Target, a MoaD/ThiS family protein or one domain of it: MKVKIKGVLHLKELIGNERELDIPENLKIGELLSCFLPQLKDLNSPMRILINGQSINFLNGMETLLKEGDEITFLPFATGG

Starting antibody Fv: VH: QVQLVQSGAEVKKPGSSVKVSCKASGGTLRNYIISWVRQAPGQGLEWMGWILPKLGAVNYAQKFQGRVIITADESSNTAYMELNSLKSEDTAVYYCAKGPEFDSDWDSKDDYGILDIWGQGTMVTVSS VL: DIVLTQTPLSLPVSLGDQASISCRSSQSLVLSSGNSYLHWYLQKPGQSPKLLIYKASNRASGVPDRFSGSGSGTDFTLKISRVEAEDLGVYFCSQNLDALLSTFGAGTKLELK

Computed backbone of the complex, before any changes:
Amino acid sequence: MKVKIKGVLHLKELIGNERELDIPENLKIGELLSCFLPQLKDLNSPMRILINGQSINFLNGMETLLKEGDEITFLPFATGG
Amino acid sequence: QVQLVQSGAEVKKPGSSVKVSCKASGGTLRNYIISWVRQAPGQGLEWMGWILPKLGAVNYAQKFQGRVIITADESSNTAYMELNSLKSEDTAVYYCAKGPEFDSDWDSKDDYGILDIWGQGTMVTVSS
Amino acid sequence: DIVLTQTPLSLPVSLGDQASISCRSSQSLVLSSGNSYLHWYLQKPGQSPKLLIYKASNRASGVPDRFSGSGSGTDFTLKISRVEAEDLGVYFCSQNLDALLSTFGAGTKLELK
């Protein structure tokens, strides 16, 4: 199945502005990271993950299942004191 | 320790296809990223793609997109690489190689894309 | 499109010499964690390649400590403190920064003078 990924700010240079991936059916976002985007797990700061504009924190977190045509956005997590 | 044993040498005509097998022993193929790398005579290494059978995930080098199909059969503990529309420049030794055991929960193993165990290689000769 | 350039392409040595092999990347391979996604393989004559160094400086299991890797970002070096006969062969650097999509350098042949 096809999904689109998008990096914002400095993540755009790492994974591209908008890219299509061909992935297995029923893949979880955490599994996508581990096998297709492992470089994103090796960063100093946490990142936010949106699926179709919605944070995975409001879905199933890393267990969230991906669907055909999903748009996944990775953006830096801004830490406030 | 895991070992990877590949099928024997093949001689093919231009325009045909080849399917090379890579059988794992000492471990369960399903749990590893299996990569395919080729080496033309007297030349360097060229990565072709990988499969993670556990998740059914595959990824191919752009150069081979549309010509290569990488699969796995868990029941025989064997991975396969099929290369279609063969040309004389596809003459090469084809290697399968594995990374460390895949674990999505703990990244205690370093790099799943490193190739720590390699098969013995399969010579594919394409000649008219 | 990450290109790895190895120098030299041929490195004649005497046994016991120190050897140094360079790998330069067209793009930075270091992430903010400090890890560089650059690896080294040795292919001895008539054999399959074998992992030597991963993430720039970590020796693979069973690799003698006379092998050391260094560098970060774009410039990487493999050193052999005292070359032994079993070290002869072709050394390849490799990177897999994006989606485990690998590329290899052209290789450096370590051979006797």
């Amino acid at each position: 199945m096809k999904v689109k990924i998008k990096g914002v700010l400095h993540l755009k240079e790492l994974i591209g502005n908008e890219r299509e991936l061909d992935i297995p059916e029923n893949l979880k976002i955490g599994e996508l990271l581990s096998c297709f985007l492992p470089q994103l797990k090796d960063l100093n700061s946490p990142m936010r993950i949106l699926i179709n504009g919605q944070s995975i924190n409001f879905l199933n977190g890393m267990e969230t299942l991906l669907k055909e045509g999903d748009e996944i956005t990775f953006l830096p997590f801004a830490t406030g004191g | 320790q895991v070992q990877l044993v590949q099928s024997g040498a093949e001689v093919k005509k231009p325009g045909s296809s080849v399917k090379v097998s890579c059988k794992a022993s000492g471990g369960t193929l399903r749990n590893y990223i299996i990569s395919w790398v080729r080496q033309a005579p007297g030349q360097g290494l060229e990565w072709m793609g990988w499969i993670l059978p556990k998740l059914g995930a595959v990824n191919y080098a752009q150069k081979f997109q549309g010509r290569v199909i990488i699969t796995a059969d868990e029941s025989s503990n064997t991975a396969y690489m099929e290369l279609n529309s063969l040309k004389s420049e596809d003459t090469a030794v084809y290697y399968c190689a594995k990374g460390p055991e895949f674990d999505s929960d703990w990244d205690s193993k370093d790099d799943y894309g490193i190739l720590d165990i390699w098969g013995q290689g399969t010579m594919v000769t394409v000649s008219s | 499109d990450i290109v790895l350039t190895q120098t030299p392409l041929s490195l004649p040595v005497s046994l016991g010499d120190q050897a140094s092999i360079s790998c330069r990347s067209s793009q930075s391979l270091v992430l903010s964690s400090g890890n560089s996604y650059l690896h080294w393989y040795l292919q001895k004559p008539g054999q399959s390649p074998k992992l030597l160094i991963y993430k720039a400086s970590n020796r693979a299991s069973g690799v003698p400590d006379r092998f050391s890797g260094s560098g970060s970002g774009t410039d990487f070096t493999l050193k052999i403190s005292r070359v032994e006969a079993e070290d002869l062969g072709v050394y390849f650097c490799s990177q897999n920064l994006d989606a485990l999509l690998s590329t290899f350098g052209a290789g450096t042949k370590l051979e006797l003078k």

The starting antibody lies across a largely helical stretch of the target. Its heavy chain covers target P24, L27, E31, S34, C35 and F36, mostly through nonpolar packing. Its light chain meets L14, R19, P38, Q39, D42 and N44, with several hydrogen bonds converging on D42. Antibody residues are numbered sequentially along each chain and labelled heavy-chain or light-chain; all other residues belong to the target.

Every structure and verdict here comes from computation rather than measurement. Each design mutates the reference, the best design up to that point, and is compared with it.

## Design 1: heavy-chain G56R and F102I, light-chain L100F

After heavy-chain G56R and F102I with light-chain L100F, the predicted affinity is far lower. In the reference, heavy-chain G56 grazes P24, heavy-chain F102 packs against S34 and C35, and light-chain L100 rests on P38. The variant cannot be placed reliably on the target, and the loss cannot be assigned to any one mutation.

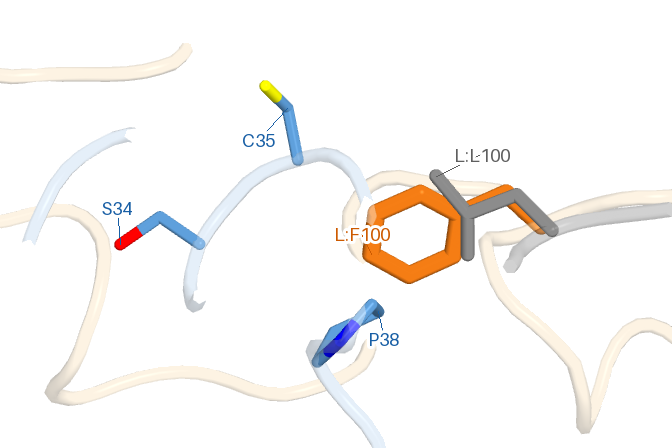
Light-chain L100F laid onto the reference pose near S34, C35 and P38, with the old side chain gray, the new one orange and target residues blue. Only one of the repeated predictions is pictured each time, with dashes for its possible hydrogen bonds; only those that persist from model to model count as bonds in the text.

## Design 2: heavy-chain L55N

One would expect the heavy-chain L55N variant to bind more weakly than the reference. In CDR-H2, the leucine packs against L27 and E31, which the polar asparagine hardly reaches. Heavy-chain F102 and W106 gain contacts around E31, but light-chain hydrogen bonds to D42 and N44 are lost. The position seems to need leucine's nonpolar reach.

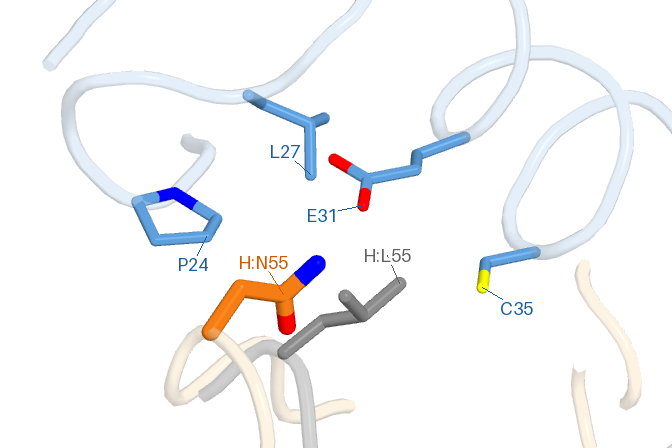
Heavy-chain L55N with P24, L27, E31 and C35.

## Design 3: heavy-chain A57E

For heavy-chain A57E, the prediction is greatly reduced binding. The alanine sits against P24 and F36, whereas the glutamate variant has no dependable modelled complex. Burying a carboxylate against these nonpolar rings would be costly, a likely reason for the result.

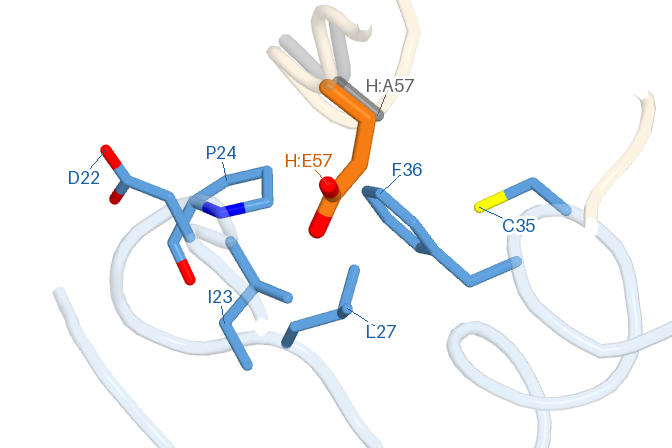
Heavy-chain A57E laid onto the reference pose near P24, L27, C35 and F36.

## Design 4: light-chain S32I, Y37I and D98T

The computed change in binding for light-chain S32I, Y37I and D98T is a large decrease. In the reference, the serine hydrogen-bonds to N44, the tyrosine to D42 and the aspartate to Q39, and the aspartate also forms a salt bridge with R19. No convincing complex emerges. Removing so many polar partners together may be responsible, though their individual roles are unresolved.

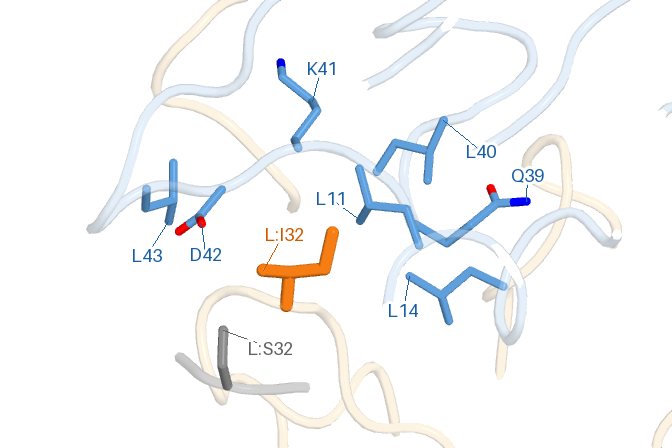
Light-chain S32I with L14, Q39, D42 and L43.

## Design 5: light-chain A99P

Upon light-chain A99P, the complex is predicted to form more readily. The alanine, in CDR-L3, only brushes R19, F36 and Q39, while proline packs against L37. Heavy-chain W106 also gains contact with S34, and light-chain Y37 with Q39. Proline adds nonpolar surface and may stiffen the loop in a suitable shape. This design becomes the reference.

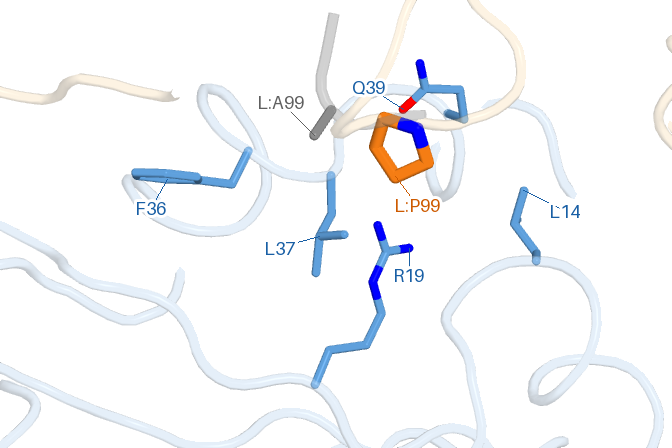
Light-chain A99P with L14, R19, F36, L37 and Q39.

## Design 6: heavy-chain L55G

With heavy-chain L55G, the modelled affinity falls steeply. The leucine now covers L27, E31 and C35, and without it the binding arrangement is uncertain. Glycine leaves no side chain to cover this patch and may loosen the loop, consistent with the milder loss seen for asparagine.

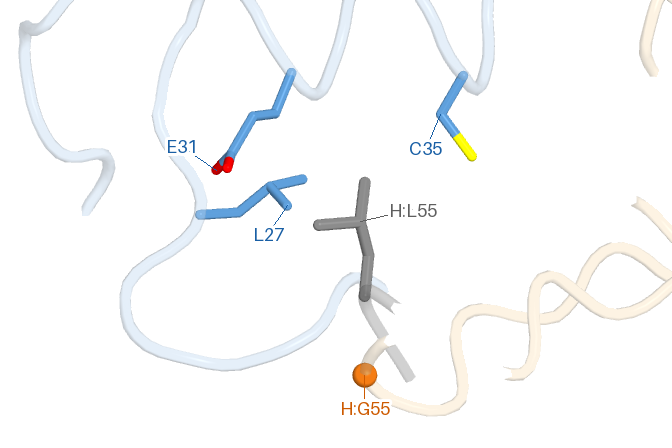
Heavy-chain L55G laid onto the reference pose near L27, E31 and C35.

## Design 7: heavy-chain A57I

The heavy-chain A57I variant is expected to bind less tightly. Isoleucine keeps the alanine's contacts with P24 and F36 and adds L27 and C35. Light-chain P99 and L100 also reach F36, and the light-chain L97 backbone bonds to Q39. These gains do not explain the outcome; the larger side chain may fit with some strain.

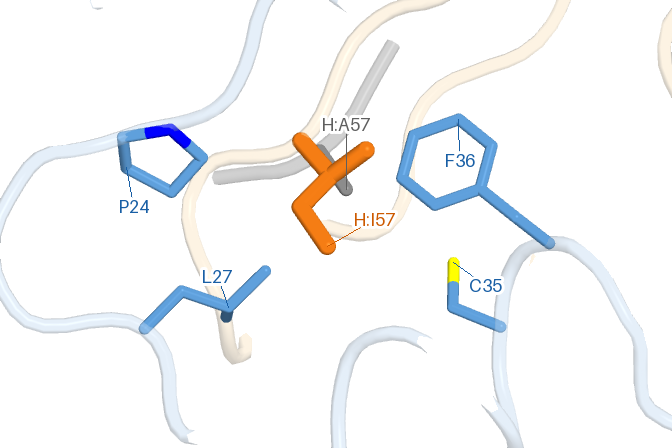
Heavy-chain A57I with P24, L27, C35 and F36.

## Design 8: heavy-chain L55I, G56Y and S104A

Heavy-chain L55I, G56Y and S104A together are predicted to reduce binding. Isoleucine keeps C35 but loses L27 and E31, and tyrosine, like glycine, only skims P24. Alanine retains the serine's backbone hydrogen bond to S34, and heavy-chain D105 gains one to K41. Lost packing at heavy-chain position 55 is a plausible cause, but is not isolated here.

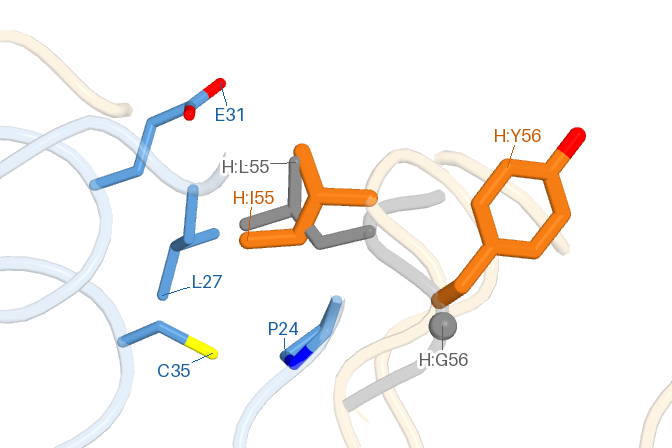
Heavy-chain L55I and G56Y with P24, L27, E31 and C35.

## Design 9: heavy-chain D110N

Heavy-chain D110N brings essentially no change in computed binding, and is not kept. This CDR-H3 aspartate makes only glancing contact with K41, and asparagine has no persistent partner on the target. The negative charge apparently contributes little, despite the nearby lysine.

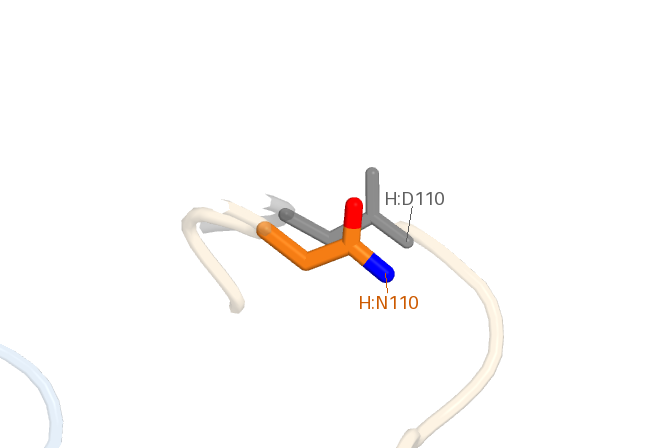
Heavy-chain D110N, with no target residue close enough to be drawn.

## Design 10: heavy-chain L55R, F102Y and W106P

Upon heavy-chain L55R, F102Y and W106P, the complex is predicted to form far less readily. In the reference, the leucine covers L27, E31 and C35, the phenylalanine S34 and C35, and the tryptophan L33, S34, L40, K41 and M47. The variant finds no well-defined placement. Proline could hardly replace so broad a ring, but the added charge and hydroxyl may also contribute.

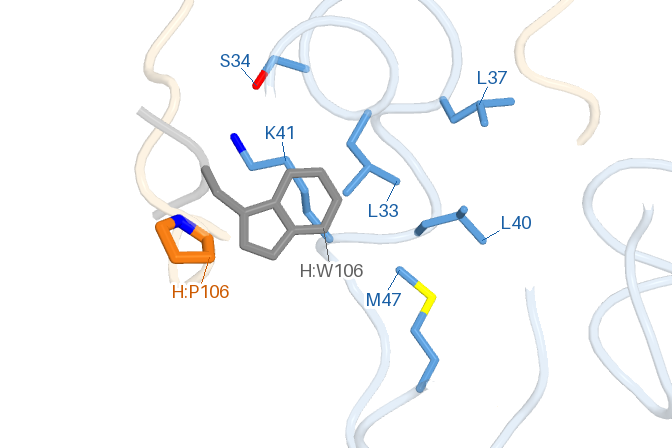
Heavy-chain W106P with L33, S34, L40, K41 and M47.

## Design 11: light-chain L97Y

After light-chain L97Y, the predicted affinity is about the same. Leucine and tyrosine both pack against L14, and the aromatic ring finds no further partner. This CDR-L3 position seems to accept either bulky side chain, and the reference retains leucine.

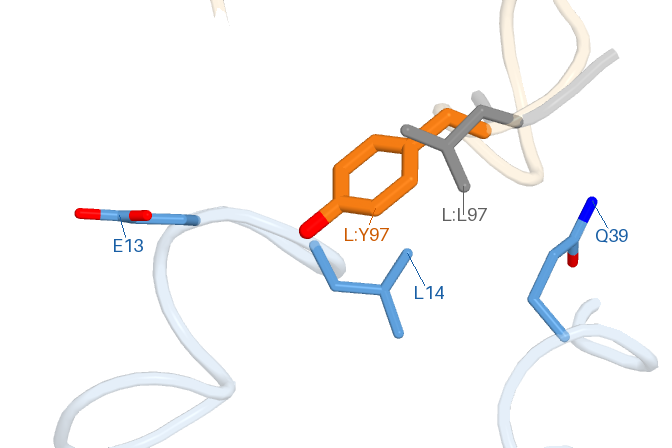
Light-chain L97Y with E13, L14 and Q39.

## Design 12: heavy-chain I33R

One would expect heavy-chain I33R to tighten binding. The CDR-H1 isoleucine scarcely meets C35, whereas arginine hydrogen-bonds to its backbone. A long side chain bearing hydrogen-bond donors is well suited to reaching an exposed carbonyl, and this bond appears to outweigh the lost contact between heavy-chain W106 and S34. The mutation is carried forward.

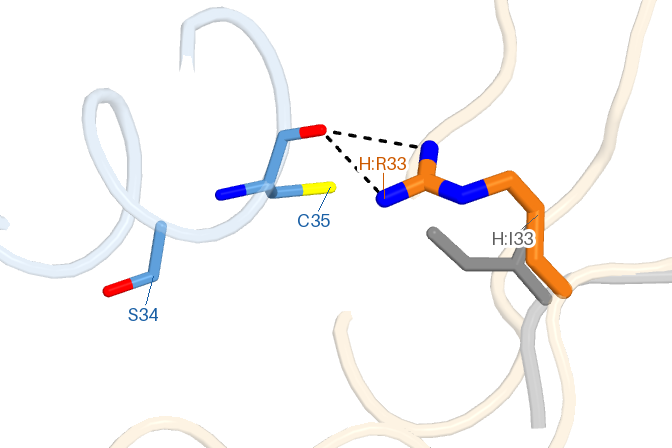
Heavy-chain I33R with S34 and C35.

## Design 13: light-chain L100W

For light-chain L100W, the prediction is enhanced binding. The leucine at this stage packs against R19 and L21. Tryptophan keeps both, adds I5, F36 and L37, and hydrogen-bonds to the I15 backbone, so it probably fills a mostly nonpolar recess while satisfying its ring NH. Light-chain P99 takes over contact with L14 from light-chain L31, and light-chain D98 loses its salt bridge with R19. This design is the new reference.

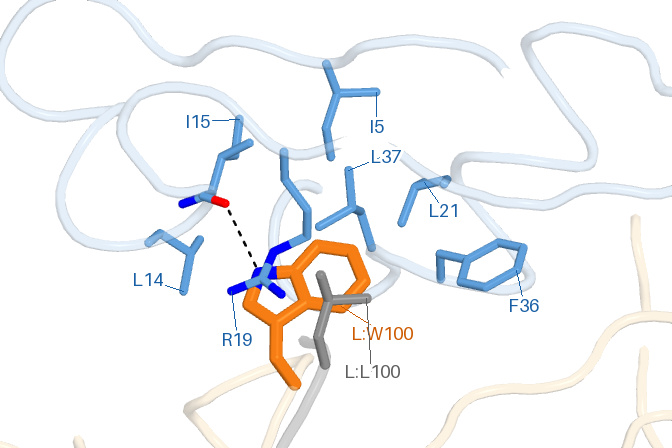
Light-chain L100W with I5, I15, R19, L21, F36 and L37.

## Design 14: light-chain S32P

Computed binding is about unchanged by light-chain S32P. In CDR-L1, the serine hydrogen-bonds to N44 and packs against it, while proline lies against L43 instead. Light-chain S33 also loses a hydrogen bond to the D42 backbone. Nonpolar packing seems to offset the polar losses, and the reference stands.

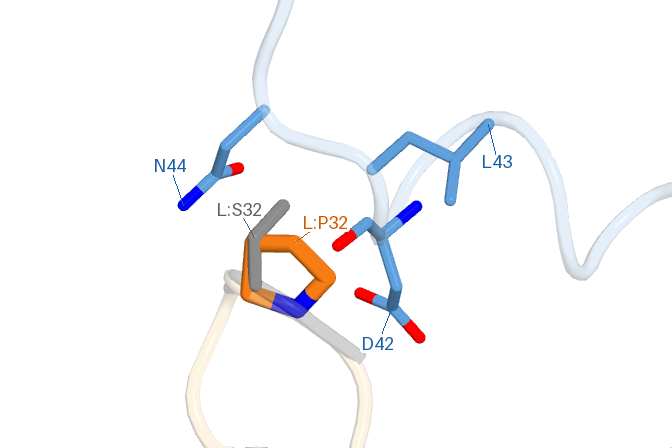
Light-chain S32P with D42, L43 and N44.

## Design 15: light-chain N96D

With light-chain N96D, the complex is predicted to form about as readily as before. Both residues hydrogen-bond to Q39 through their own backbone, which probably explains why exchanging an amide for a carboxylate matters little. The asparagine stays.

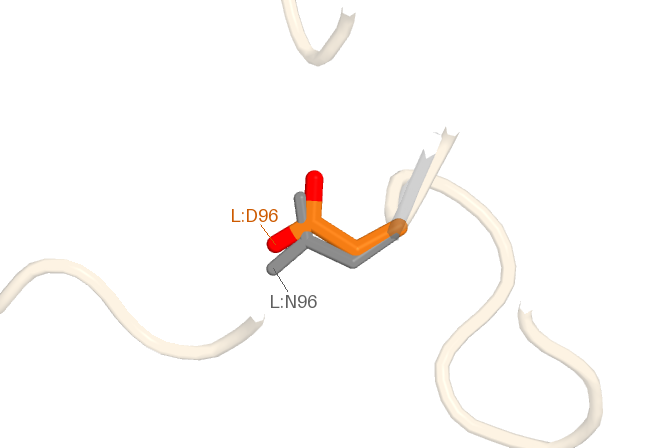
Light-chain N96D, with no target residue near enough to be shown.

## Design 16: heavy-chain L52V and A57V, light-chain S32P

After heavy-chain L52V and A57V with light-chain S32P, the predicted affinity is higher, and all three enter the reference. Heavy-chain V52 keeps the contact with C35, and heavy-chain V57 adds L27 and C35 to P24 and F36. Heavy-chain N59 gains F36, while heavy-chain L55 gives up C35. Light-chain P32 packs against L43 and keeps a backbone bond to N44, although light-chain S33 again loses a bond to the D42 backbone.

Because the proline alone is neutral, the valines are the likelier source of the gain, but neither is tested separately. Heavy-chain V57 reaches the same residues as the unfavorable isoleucine, so its smaller size, or room made by heavy-chain V52, may matter.

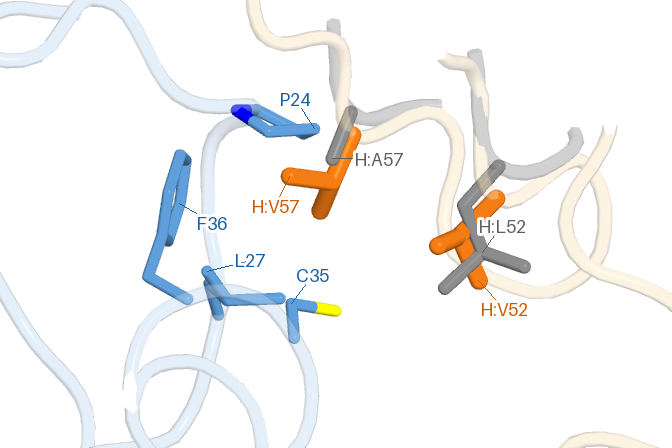
Heavy-chain A57V and L52V with P24, L27, C35 and F36.

## Design 17: light-chain L31M

The light-chain L31M variant is expected to bind about as tightly as the reference. Methionine preserves the leucine's packing against D42 and L43 but loses Q39. Light-chain L97 gains contact with Q39 as light-chain P99 loses it. The two similarly sized nonpolar residues appear interchangeable, and leucine is retained.

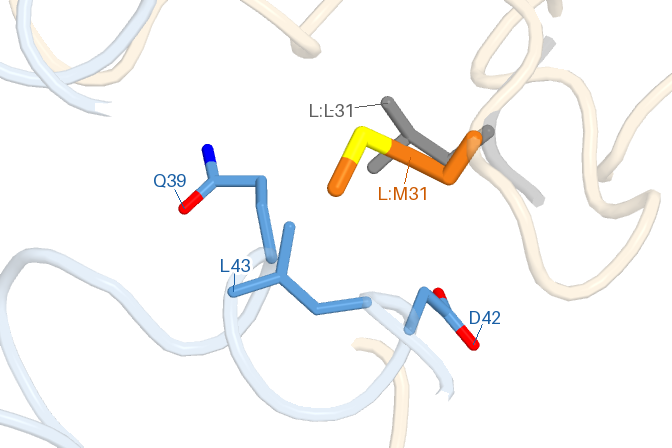
Light-chain L31M with Q39, D42 and L43.

## Design 18: light-chain W100L

Light-chain W100L is predicted to reduce binding, so the tryptophan remains. Leucine still touches R19, L21 and F36, but loses I5, L37 and the hydrogen bond to I15. Light-chain L31 also leaves L43, and light-chain P99 leaves L14. The salt bridge between light-chain D98 and R19 returns without making up the difference, suggesting that filling the recess is worth more.

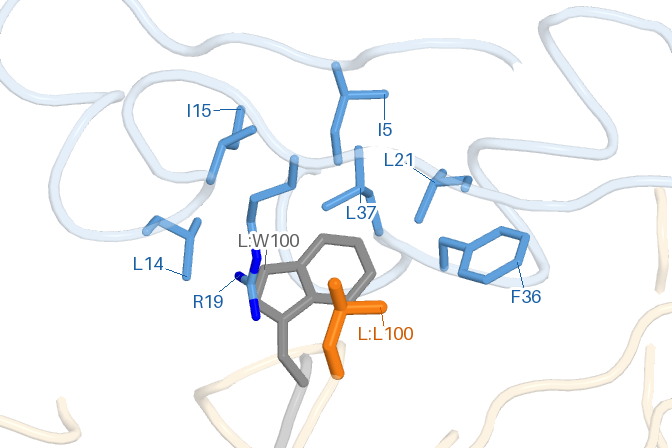
Light-chain W100L with I5, I15, R19, L21, F36 and L37.

## The final design and the target's preferences

The best overall is design 16, which carries heavy-chain I33R, L52V and A57V and light-chain S32P, A99P and L100W. Its interface is modelled with confidence, and its predicted binding is far better than that of the starting antibody.

Final sequence: VH: QVQLVQSGAEVKKPGSSVKVSCKASGGTLRNYRISWVRQAPGQGLEWMGWIVPKLGVVNYAQKFQGRVIITADESSNTAYMELNSLKSEDTAVYYCAKGPEFDSDWDSKDDYGILDIWGQGTMVTVSS VL: DIVLTQTPLSLPVSLGDQASISCRSSQSLVLPSGNSYLHWYLQKPGQSPKLLIYKASNRASGVPDRFSGSGSGTDFTLKISRVEAEDLGVYFCSQNLDPWLSTFGAGTKLELK

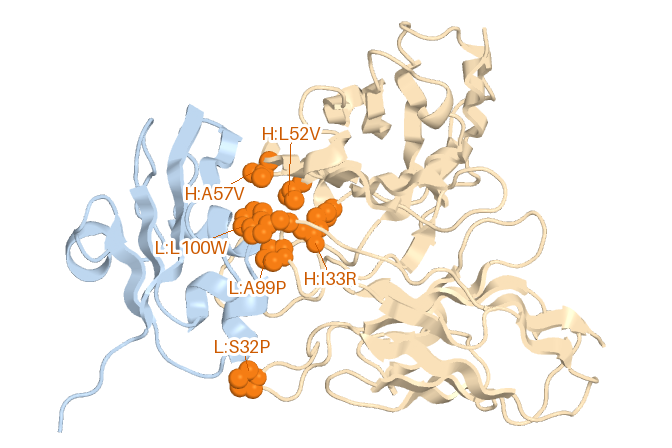
The final complex, with the target pale blue, the antibody pale orange and the side chains that differ from the start as orange spheres.

On the heavy-chain side, the predictions favor closely fitted nonpolar residues over P24, L27, C35 and F36: leucine at position 55 and, as a pair, valines at 52 and 57. They also favor arginine at heavy-chain 33, bonding to the C35 backbone. Heavy-chain W50, F102 and W106 supply aromatic packing along the stretch from L33 to K41, although none is tested alone.

On the light-chain side, they favor proline at 99 against L37, and tryptophan at 100 in the recess lined by I5, R19, L21, F36 and L37, even at the cost of a salt bridge. Light-chain S33, N35 and Y37 provide the hydrogen-bond donors that suit D42. Light-chain positions 31, 32, 96 and 97 and heavy-chain position 110 tolerate the single mutations tried.

The predictions argue against shrinking heavy-chain L55 or making it polar, against glutamate or isoleucine at heavy-chain 57, and against removing several of the light chain's polar contacts at once. Additional contacts seem to help only when the side chain also fits the space available.